The binder covered a patch near the C-terminus of a Streptomyces SCP2 sterol-binding domain-containing protein, where hydrophobic helical side chains lay among charged residues, beside a strand and its neighbouring loops.

Target sequence: MALAETMKALQNKFNPSAAVGQDVTLGFDVLDEQAGGGKDYCLVIKDGSCDLREGRPPKPTCRFTMGSGLLEQIVAGRTDVAKEYKRNNVQARGDLAMLVKFGEFFPA

Starting minibinder: SSAAEDARLLRKVREAPVFSEALNYFIQYLKRQGGENADELILAALDALENSGLLDEESRRQVRVMREIFKAPD

Structure prediction before any mutation:
Amino acid sequence: MALAETMKALQNKFNPSAAVGQDVTLGFDVLDEQAGGGKDYCLVIKDGSCDLREGRPPKPTCRFTMGSGLLEQIVAGRTDVAKEYKRNNVQARGDLAMLVKFGEFFPA
Amino acid sequence: SSAAEDARLLRKVREAPVFSEALNYFIQYLKRQGGENADELILAALDALENSGLLDEESRRQVRVMREIFKAPD
């Protein structure tokens, strides 16, 4: 699955009721496992909405770093970002509460 | 080498610009020290850190989040 499609699929799983009163930006530094390069996306979550953008946000609430294959597994509901952080497969920078809130925003 | 990776992680802890990054590298370091007992070691260290009196409120909140994550079953 192309990375842009994976990010759109993640956006489509968004639960608006979990984000009432929220104003956060989640950065995604996603690594292409074969090419060794990466691509940045972000999800801007505000007042029950989730807007998908390309590029690195200037001041994200939290930035996650992971391989594209792992992102696909998370979107498929086969694992979650907090579990994969525990396993050293996801790096997180910023407000670490977003590791837990991710699963609330994007339920399996 | 194992010793070189440990030193790299500890250097990243010292050099981290924000507490959450320092905490992340410290957890990685503890995982390397604990082997099969890594979760127990990490939880003990996080408990000590949370109760140390050394952290501001935001840092202590982040430690609580990490304890929650490491208490959860796989």
């Amino acid at each position: 699955m192309a990375l842009a499609e994976t990010m759109k699929a993640l956006q489509n799983k968004f639960n608006p009721s979990a984000a009432v009163g929220q104003d956060v930006t989640l950065g995604f530094d996603v690594l292409d496992e074969q090419a060794g390069g990466g691509k940045d996306y972000c999800l801007v979550i505000k007042d029950g909405s989730c807007d998908l953008r390309e590029g690195r946000p200037p001041k994200p609430t939290c930035r996650f770093t992971m391989g594209s294959g792992l992102l696909e597994q998370i979107v498929a509901g086969r694992t979650d970002v907090a579990k994969e952080y525990k396993r050293n497969n996801v790096q997180a920078r910023g407000d670490l509460a977003m590791l837990v809130k991710f699963g609330e925003f994007f339920p399996a | 080498s194992s010793a070189a990776e440990d030193a790299r992680l500890l250097r990243k802890v010292r050099e981290a610009p924000v507490f959450s990054e320092a905490l992340n590298y410290f957890i990685q370091y503890l995982k390397r020290q604990g082997g099969e007992n890594a979760d127990e070691l990490i939880l003990a260290a996080l408990d000590a850190l949370e109760n140390s009196g050394l952290l501001d409120e935001e840092s202590r909140r982040q430690v609580r989040v990490m304890r929650e994550i490491f208490k959860a079953p796989d």

The binder had 74 residues, so every higher residue number below belongs to the target. Its helix 2 initially lay against target Tyr85, Gln91, Arg93 and Leu96, while helix 4 covered Ala82, Tyr85, Leu96, Ala97, Leu99 and Val100. Helix 3 and the C-terminal tail reached target Lys86. All structures were computed, and every effect on binding was a prediction drawn from a model's assessment of the interface, with nothing measured. Each step was made on the parent, the best design up to that point, and compared with it.

Step 1 introduced p.Asn24Gln in helix 2, and the modelled interface held level. Asn24 had hydrogen-bonded to target Tyr85 and Gln91. The longer glutamine rested against both and bonded to the backbone of Val90 and Ala92 instead. Nearby, binder Gln28 came against target Asn88, while Lys31 lost its hydrogen bond to that residue. The exchange seemed an even one, and the parent stayed.

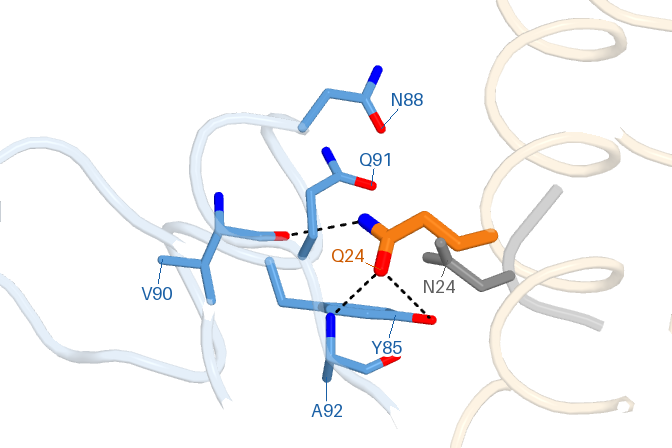
The p.Asn24Gln site, with the old side chain in gray, the new one in orange and target residues, including Tyr85, Val90, Gln91 and Ala92, in blue. The close-ups each come from a single predicted structure, whose polar contacts are dashed; the text goes by what most predictions agree on, which may be fewer bonds.

With p.Phe70Leu in helix 4, step 2 saw the modelled interface deteriorate. Phe70 had lain against target Lys86. Leucine kept that contact and added a backbone hydrogen bond, but binder Gln62 came away from target Leu96. A broad ring may have suited the lysine's hydrocarbon stem better than a branched chain did. Phenylalanine was retained.

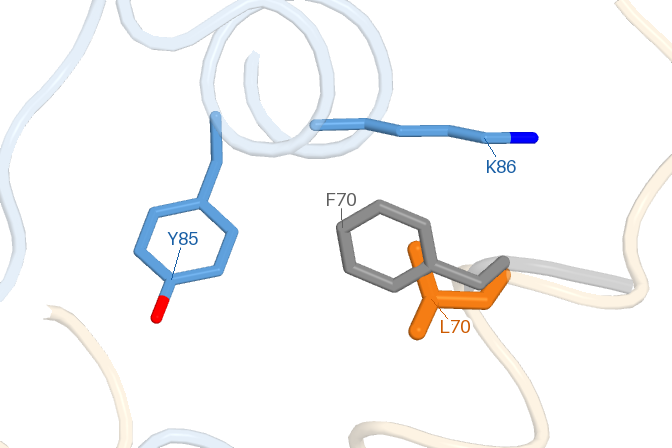
Mutation p.Phe70Leu beside target Tyr85 and Lys86.

Step 3 tried p.Phe70Asp, and the modelled interface deteriorated here too. Although opposite in charge to target Lys86, aspartate formed no salt bridge, and a backbone hydrogen bond took the place of the ring's packing. Binder Lys31 also lost its hold on target Lys86 and Asn88. The mutation was dropped, again suggesting a preference for a ring.

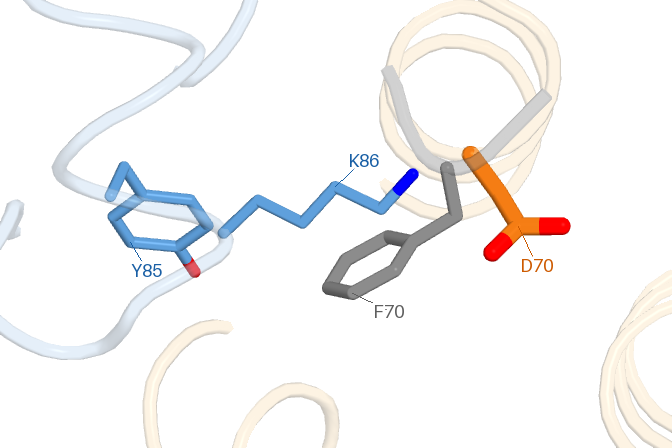
Mutation p.Phe70Asp with target Tyr85 and Lys86.

In step 4, p.Glu21Asp in helix 2 improved the modelled interface. Glutamate had both leaned on target Arg93 and formed a salt bridge with it. Aspartate, shorter by a methylene, kept only the bridge. Since nothing was gained, the contacts did not explain the result. This variant became the parent.

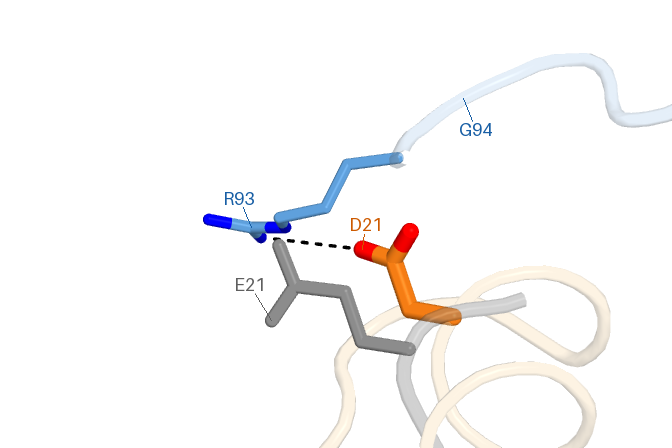
The p.Glu21Asp site next to target Arg93 and Gly94.

Step 5, p.Asp47Glu in helix 3, left the modelled interface about the same. Neither acid made lasting contact with the target. Elsewhere, binder Asp21 settled against target Arg93 and Gln62 bonded to the backbone of Gly94, without evident benefit. The mutation was not kept.

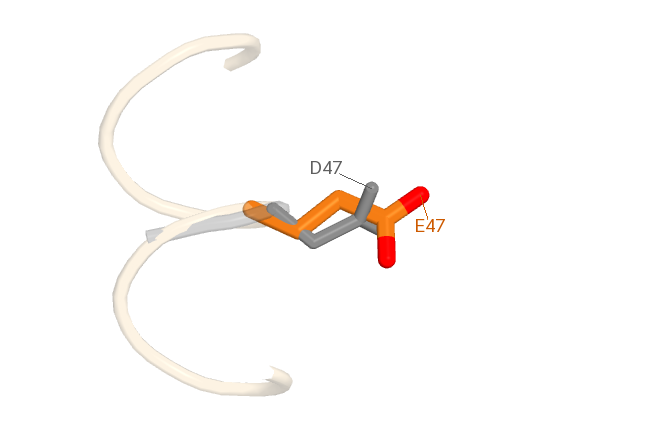
Mutation p.Asp47Glu, with no target residue near enough to draw.

Step 6 placed p.Ile69Glu in helix 4, and the modelled interface deteriorated severely. Isoleucine had nestled among target Ala82, Leu99 and Val100, whereas with glutamate the binder could no longer be placed reliably. A likely cause was the cost of stripping water from a charge at a nonpolar patch. The parent kept Ile69.

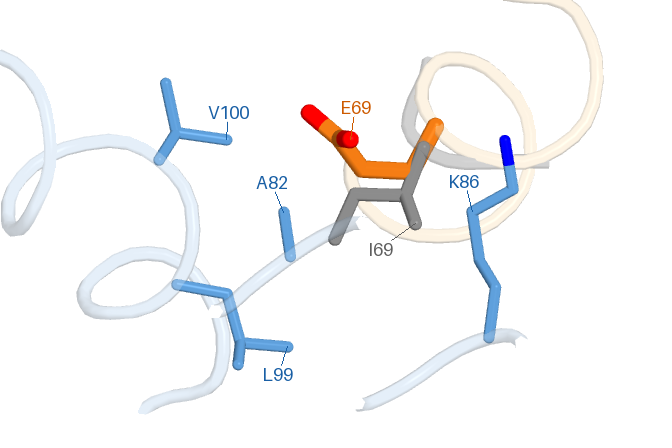
Mutation p.Ile69Glu among target Ala82, Lys86, Leu99 and Val100.

Step 7 combined p.Arg61Trp and p.Ile69Val, both in helix 4. The modelled interface deteriorated. Tryptophan gave up the arginine's salt bridge to target Asp95 and only grazed Ala97. Valine touched Ala82 and Lys86 but fell short of Leu99 and Val100, although binder Met66 now reached Leu99. Either mutation could have been responsible, and both were discarded.

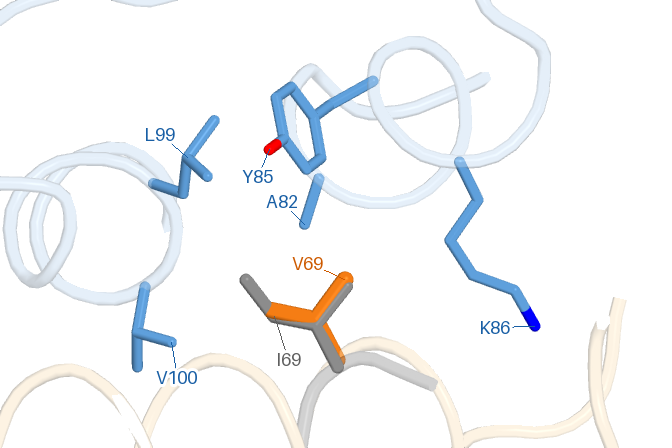
The p.Ile69Val site with target Ala82, Tyr85, Lys86, Leu99 and Val100.

In step 8, p.Asp21Leu with p.Glu68Gln made the modelled interface deteriorate sharply. Leucine lay against target Arg93 but could not pair with its charge. In helix 4, position 68 merely brushed Val100 before and after. The lost salt bridge was the likelier cause, though it was not tested alone. Neither mutation went forward.

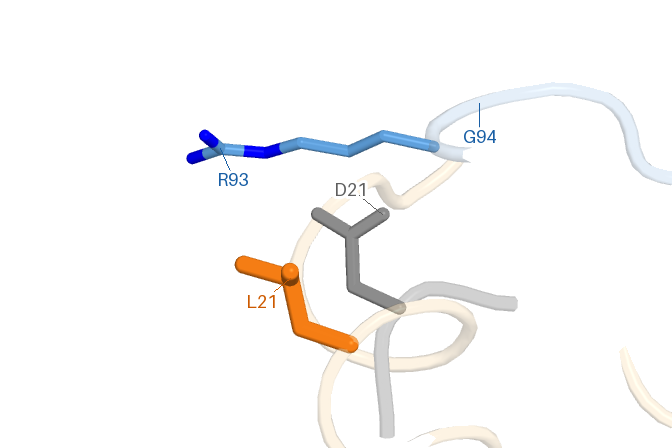
Mutation p.Asp21Leu beside target Arg93 and Gly94.

Step 9 paired p.Asp21Trp with p.Gln62Asn, and a large deterioration of the modelled interface followed. Tryptophan also replaced the Arg93 salt bridge with simple packing. In helix 4, Asn62 traded a hydrogen bond to target Asp95 for one to the Gly94 backbone, and lay against Leu96 while still bonding to its backbone. Binder Arg61 lost its bridge to Asp95, and Ile69 shifted from Val100 to Tyr85. The pair was rejected. As in step 8, suspicion fell on removal of the acid at 21, without proof.

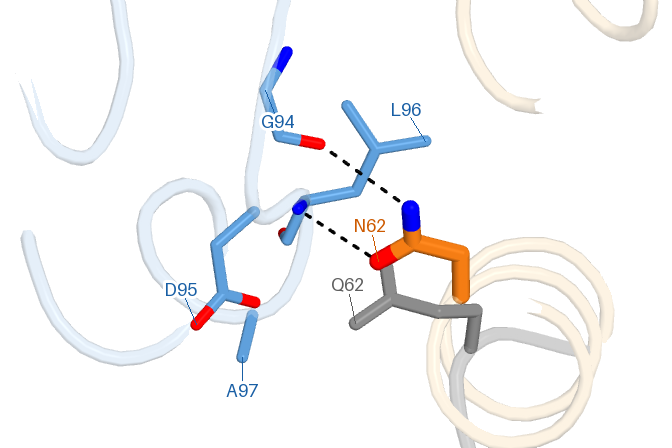
Mutation p.Gln62Asn near target Gly94, Asp95, Leu96 and Ala97.

After p.Arg61Glu and p.Glu68Asp in step 10, the modelled interface was essentially unchanged. Neither new helix 4 residue engaged the target steadily, so the bridge to Asp95 and the faint touch on Val100 disappeared. Binder Glu58 also no longer sat near the like charge of Asp95, which may have offset the loss. The Arg61 bridge appeared dispensable, but the parent stood.

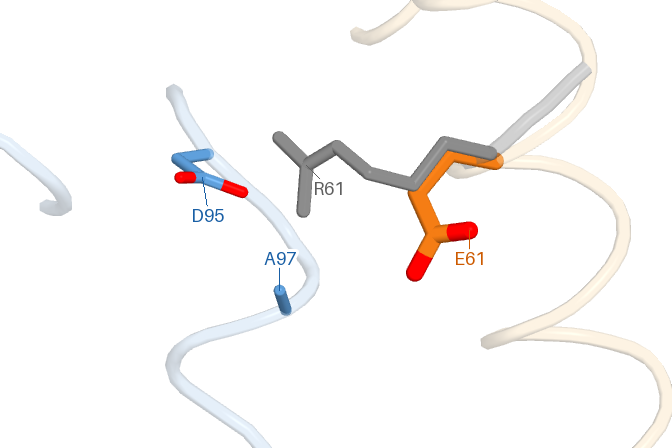
The p.Arg61Glu site with target Asp95 and Ala97.

Step 11 brought back p.Asn24Gln, now with p.Lys71Arg, and the modelled interface improved. In this parent, Asn24 had bonded to target Tyr85 and the Ala92 backbone and touched Leu96. Glutamine kept the Ala92 bond and lay along Tyr85 and Gln91. Position 71, in helix 4, had no persistent target contact with either side chain. Because p.Asn24Gln alone had been neutral on the starting design, the gain could not be assigned to it. Both mutations were carried forward.

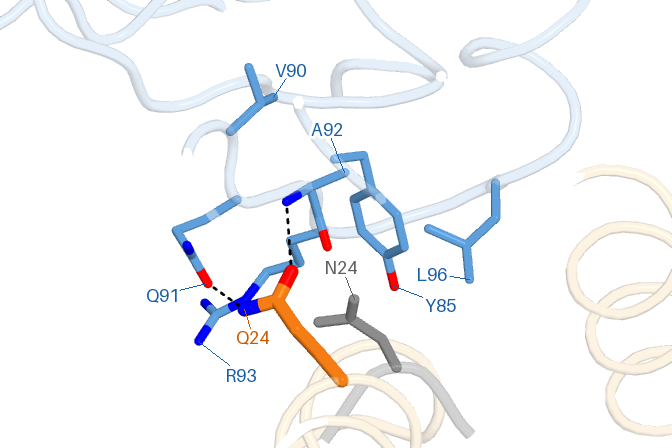
Mutation p.Asn24Gln amid target Tyr85, Gln91, Ala92 and Leu96.

Together, p.Phe70Tyr and p.Ala72Ile improved the modelled interface in step 12. Tyrosine preserved a ring against target Lys86, though the backbone hydrogen bond made by Phe70 in this parent was lost. In the tail, Ile72 kept the alanine's backbone bond to Lys86 and added packing against Ala82 and Lys83. Binder Ile69 also met Lys86, while Gln62 stopped resting on Leu96. Wider nonpolar coverage of this target helix plausibly helped, although the mutations were not separated. Both entered the parent.

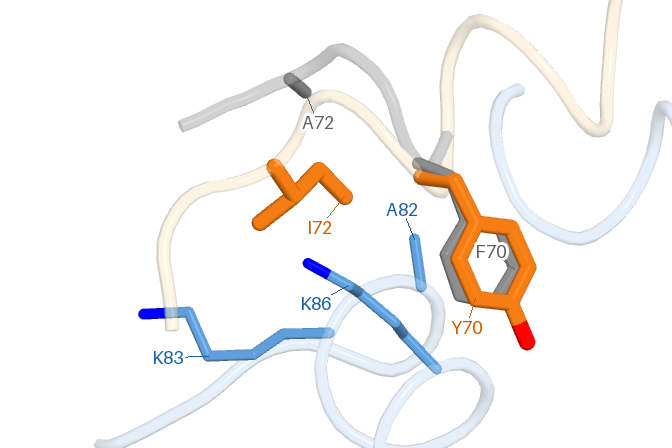
Mutations p.Phe70Tyr and p.Ala72Ile with target Ala82, Lys83 and Lys86.

Step 13 tested p.Val65Pro and p.Asp74Glu, which made no appreciable difference to the modelled interface. Proline touched target Leu96 and Ala97 as valine had, despite its tendency to strain helices, and the longer terminal acid preserved the salt bridge to Lys86. Similar contacts probably accounted for the similar outcome. The pair was set aside.

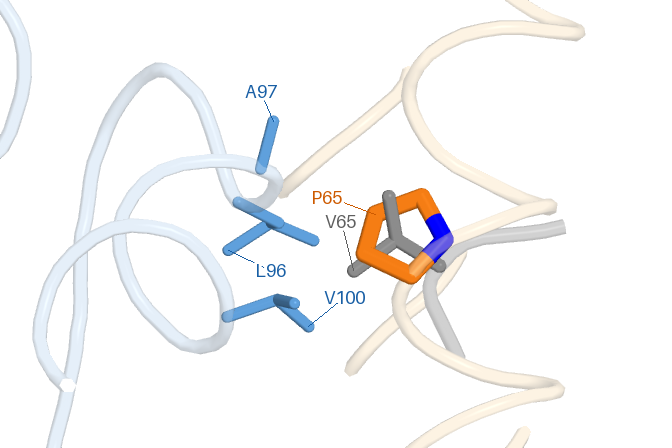
Mutation p.Val65Pro near target Leu96, Ala97 and Val100.

With p.Asp21Glu and p.Gln28Arg in step 14, the modelled interface neither improved nor deteriorated. Either acid at 21 bridged to target Arg93, and position 28, further along helix 2, had no stable partner before or after. The advantage of aspartate in step 4 was not apparent in this combination. The parent remained.

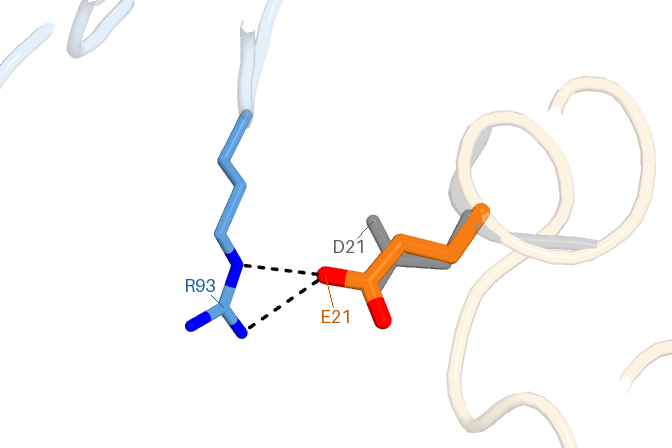
Mutation p.Asp21Glu beside target Arg93.

Step 15 introduced p.Glu68Leu and p.Pro73Lys, and the modelled interface held steady. Although more hydrophobic, leucine lost the contact that Glu68 had made with target Val100. Tail position 73 only skimmed Lys83 in both designs, and binder Asp74 lost its bridge to Lys86. These peripheral contacts seemed to matter little. Neither mutation was adopted.

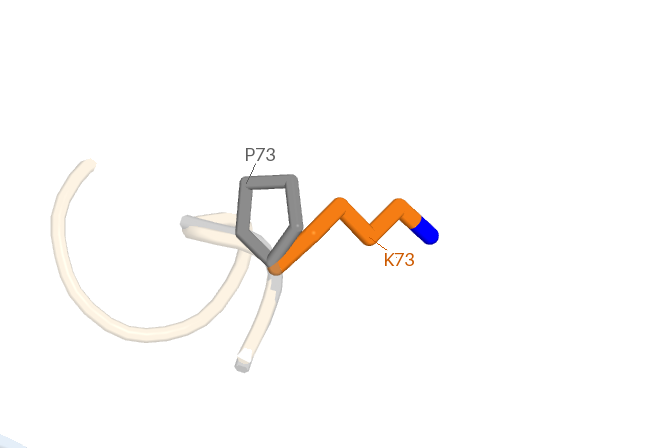
Mutation p.Pro73Lys, with no target residue close enough to be shown.

In step 16, p.Asp21Glu returned alongside p.Val65Ala, and the modelled interface improved. The Arg93 salt bridge persisted. Alanine touched target Val100, where valine had touched Leu96 and Ala97. Binder Gln62 gained packing against Asp95 and Leu96, and Ile69 against Ala82, while Lys31 lost its hydrogen bonds and Arg61 its salt bridge. The smaller side chain may have let helix 4 settle more snugly. Step 14 hinted that glutamate contributed little, but alanine was never tested alone. The double mutant became the parent.

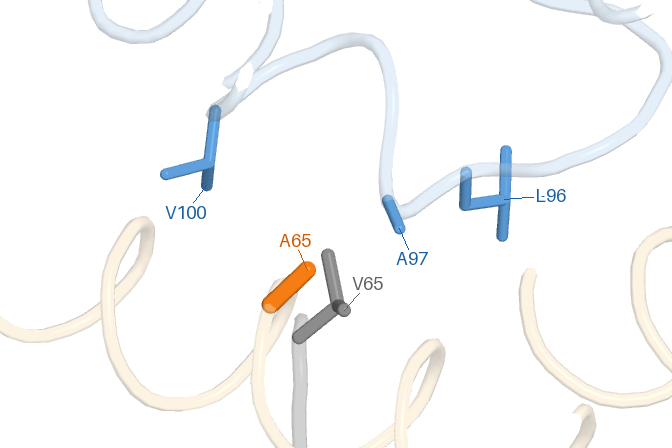
The p.Val65Ala site with target Leu96, Ala97 and Val100.

Step 17 joined p.Glu68Arg to p.Ile69Trp, and the modelled interface deteriorated drastically. Glu68 had rested on target Val100, and Ile69 had fitted among Ala82, Tyr85, Lys86 and Leu99. The variant gave no trustworthy arrangement of the complex. Tryptophan was probably too bulky for that space, though the charge reversal at 68 may have contributed. Both mutations were dropped.

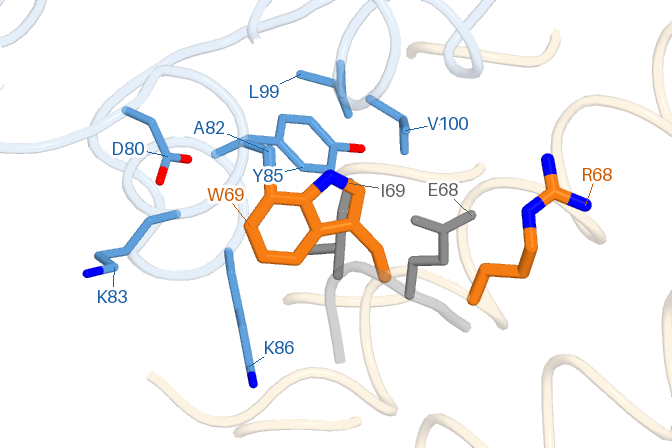
Mutations p.Glu68Arg and p.Ile69Trp with target residues including Ala82, Tyr85, Lys86, Leu99 and Val100.

The best design was that of step 16, whose modelled interface was confidently predicted and greatly improved over the start. It carried p.Asn24Gln, p.Val65Ala, p.Phe70Tyr, p.Lys71Arg and p.Ala72Ile, with position 21 back at its original glutamate.

Final sequence: SSAAEDARLLRKVREAPVFSEALQYFIQYLKRQGGENADELILAALDALENSGLLDEESRRQVRAMREIYRIPD

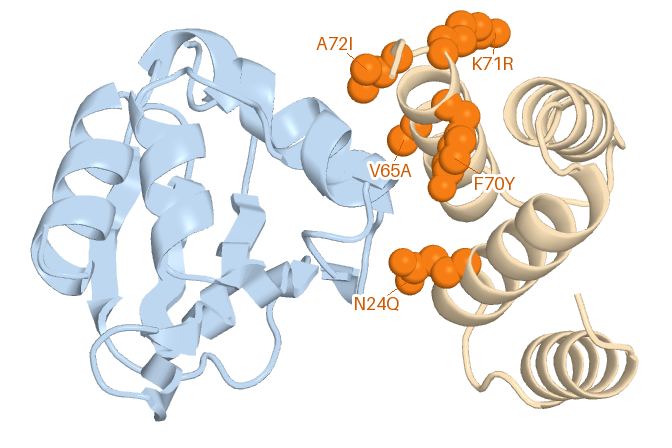
The whole final complex, with the target pale blue, the binder pale orange and side chains that differ from the start as orange spheres.

Overall, the predictions favored a closely fitted hydrophobic centre with acids at its edges. Binder Ile69 sat among target Ala82, Tyr85, Lys86 and Leu99, and every variant that made it charged, smaller or bulkier fared worse, although only the charged one was tested alone. Met66 and Ser20, never varied, covered target Leu96, with Ser20 also bonding to the Gly94 backbone. Opposite target Arg93, the predictions favored an acid of either length at binder position 21, and variants with a hydrophobic residue there did far worse.

Around target Lys86, the preferred arrangement was an aromatic ring at binder position 70, in preference to leucine or aspartate, with a backbone hydrogen bond from 72 and salt bridges from Asp39 and Asp74. Glutamine at 24, a small alanine at 65 and a nonpolar isoleucine at 72 were each favored as part of a pair. Positions 28, 47, 61, 68, 73 and 74 each accepted at least one substitution with little predicted effect, making them safer places for variation than the acid at 21, the isoleucine at 69 or the ring at 70.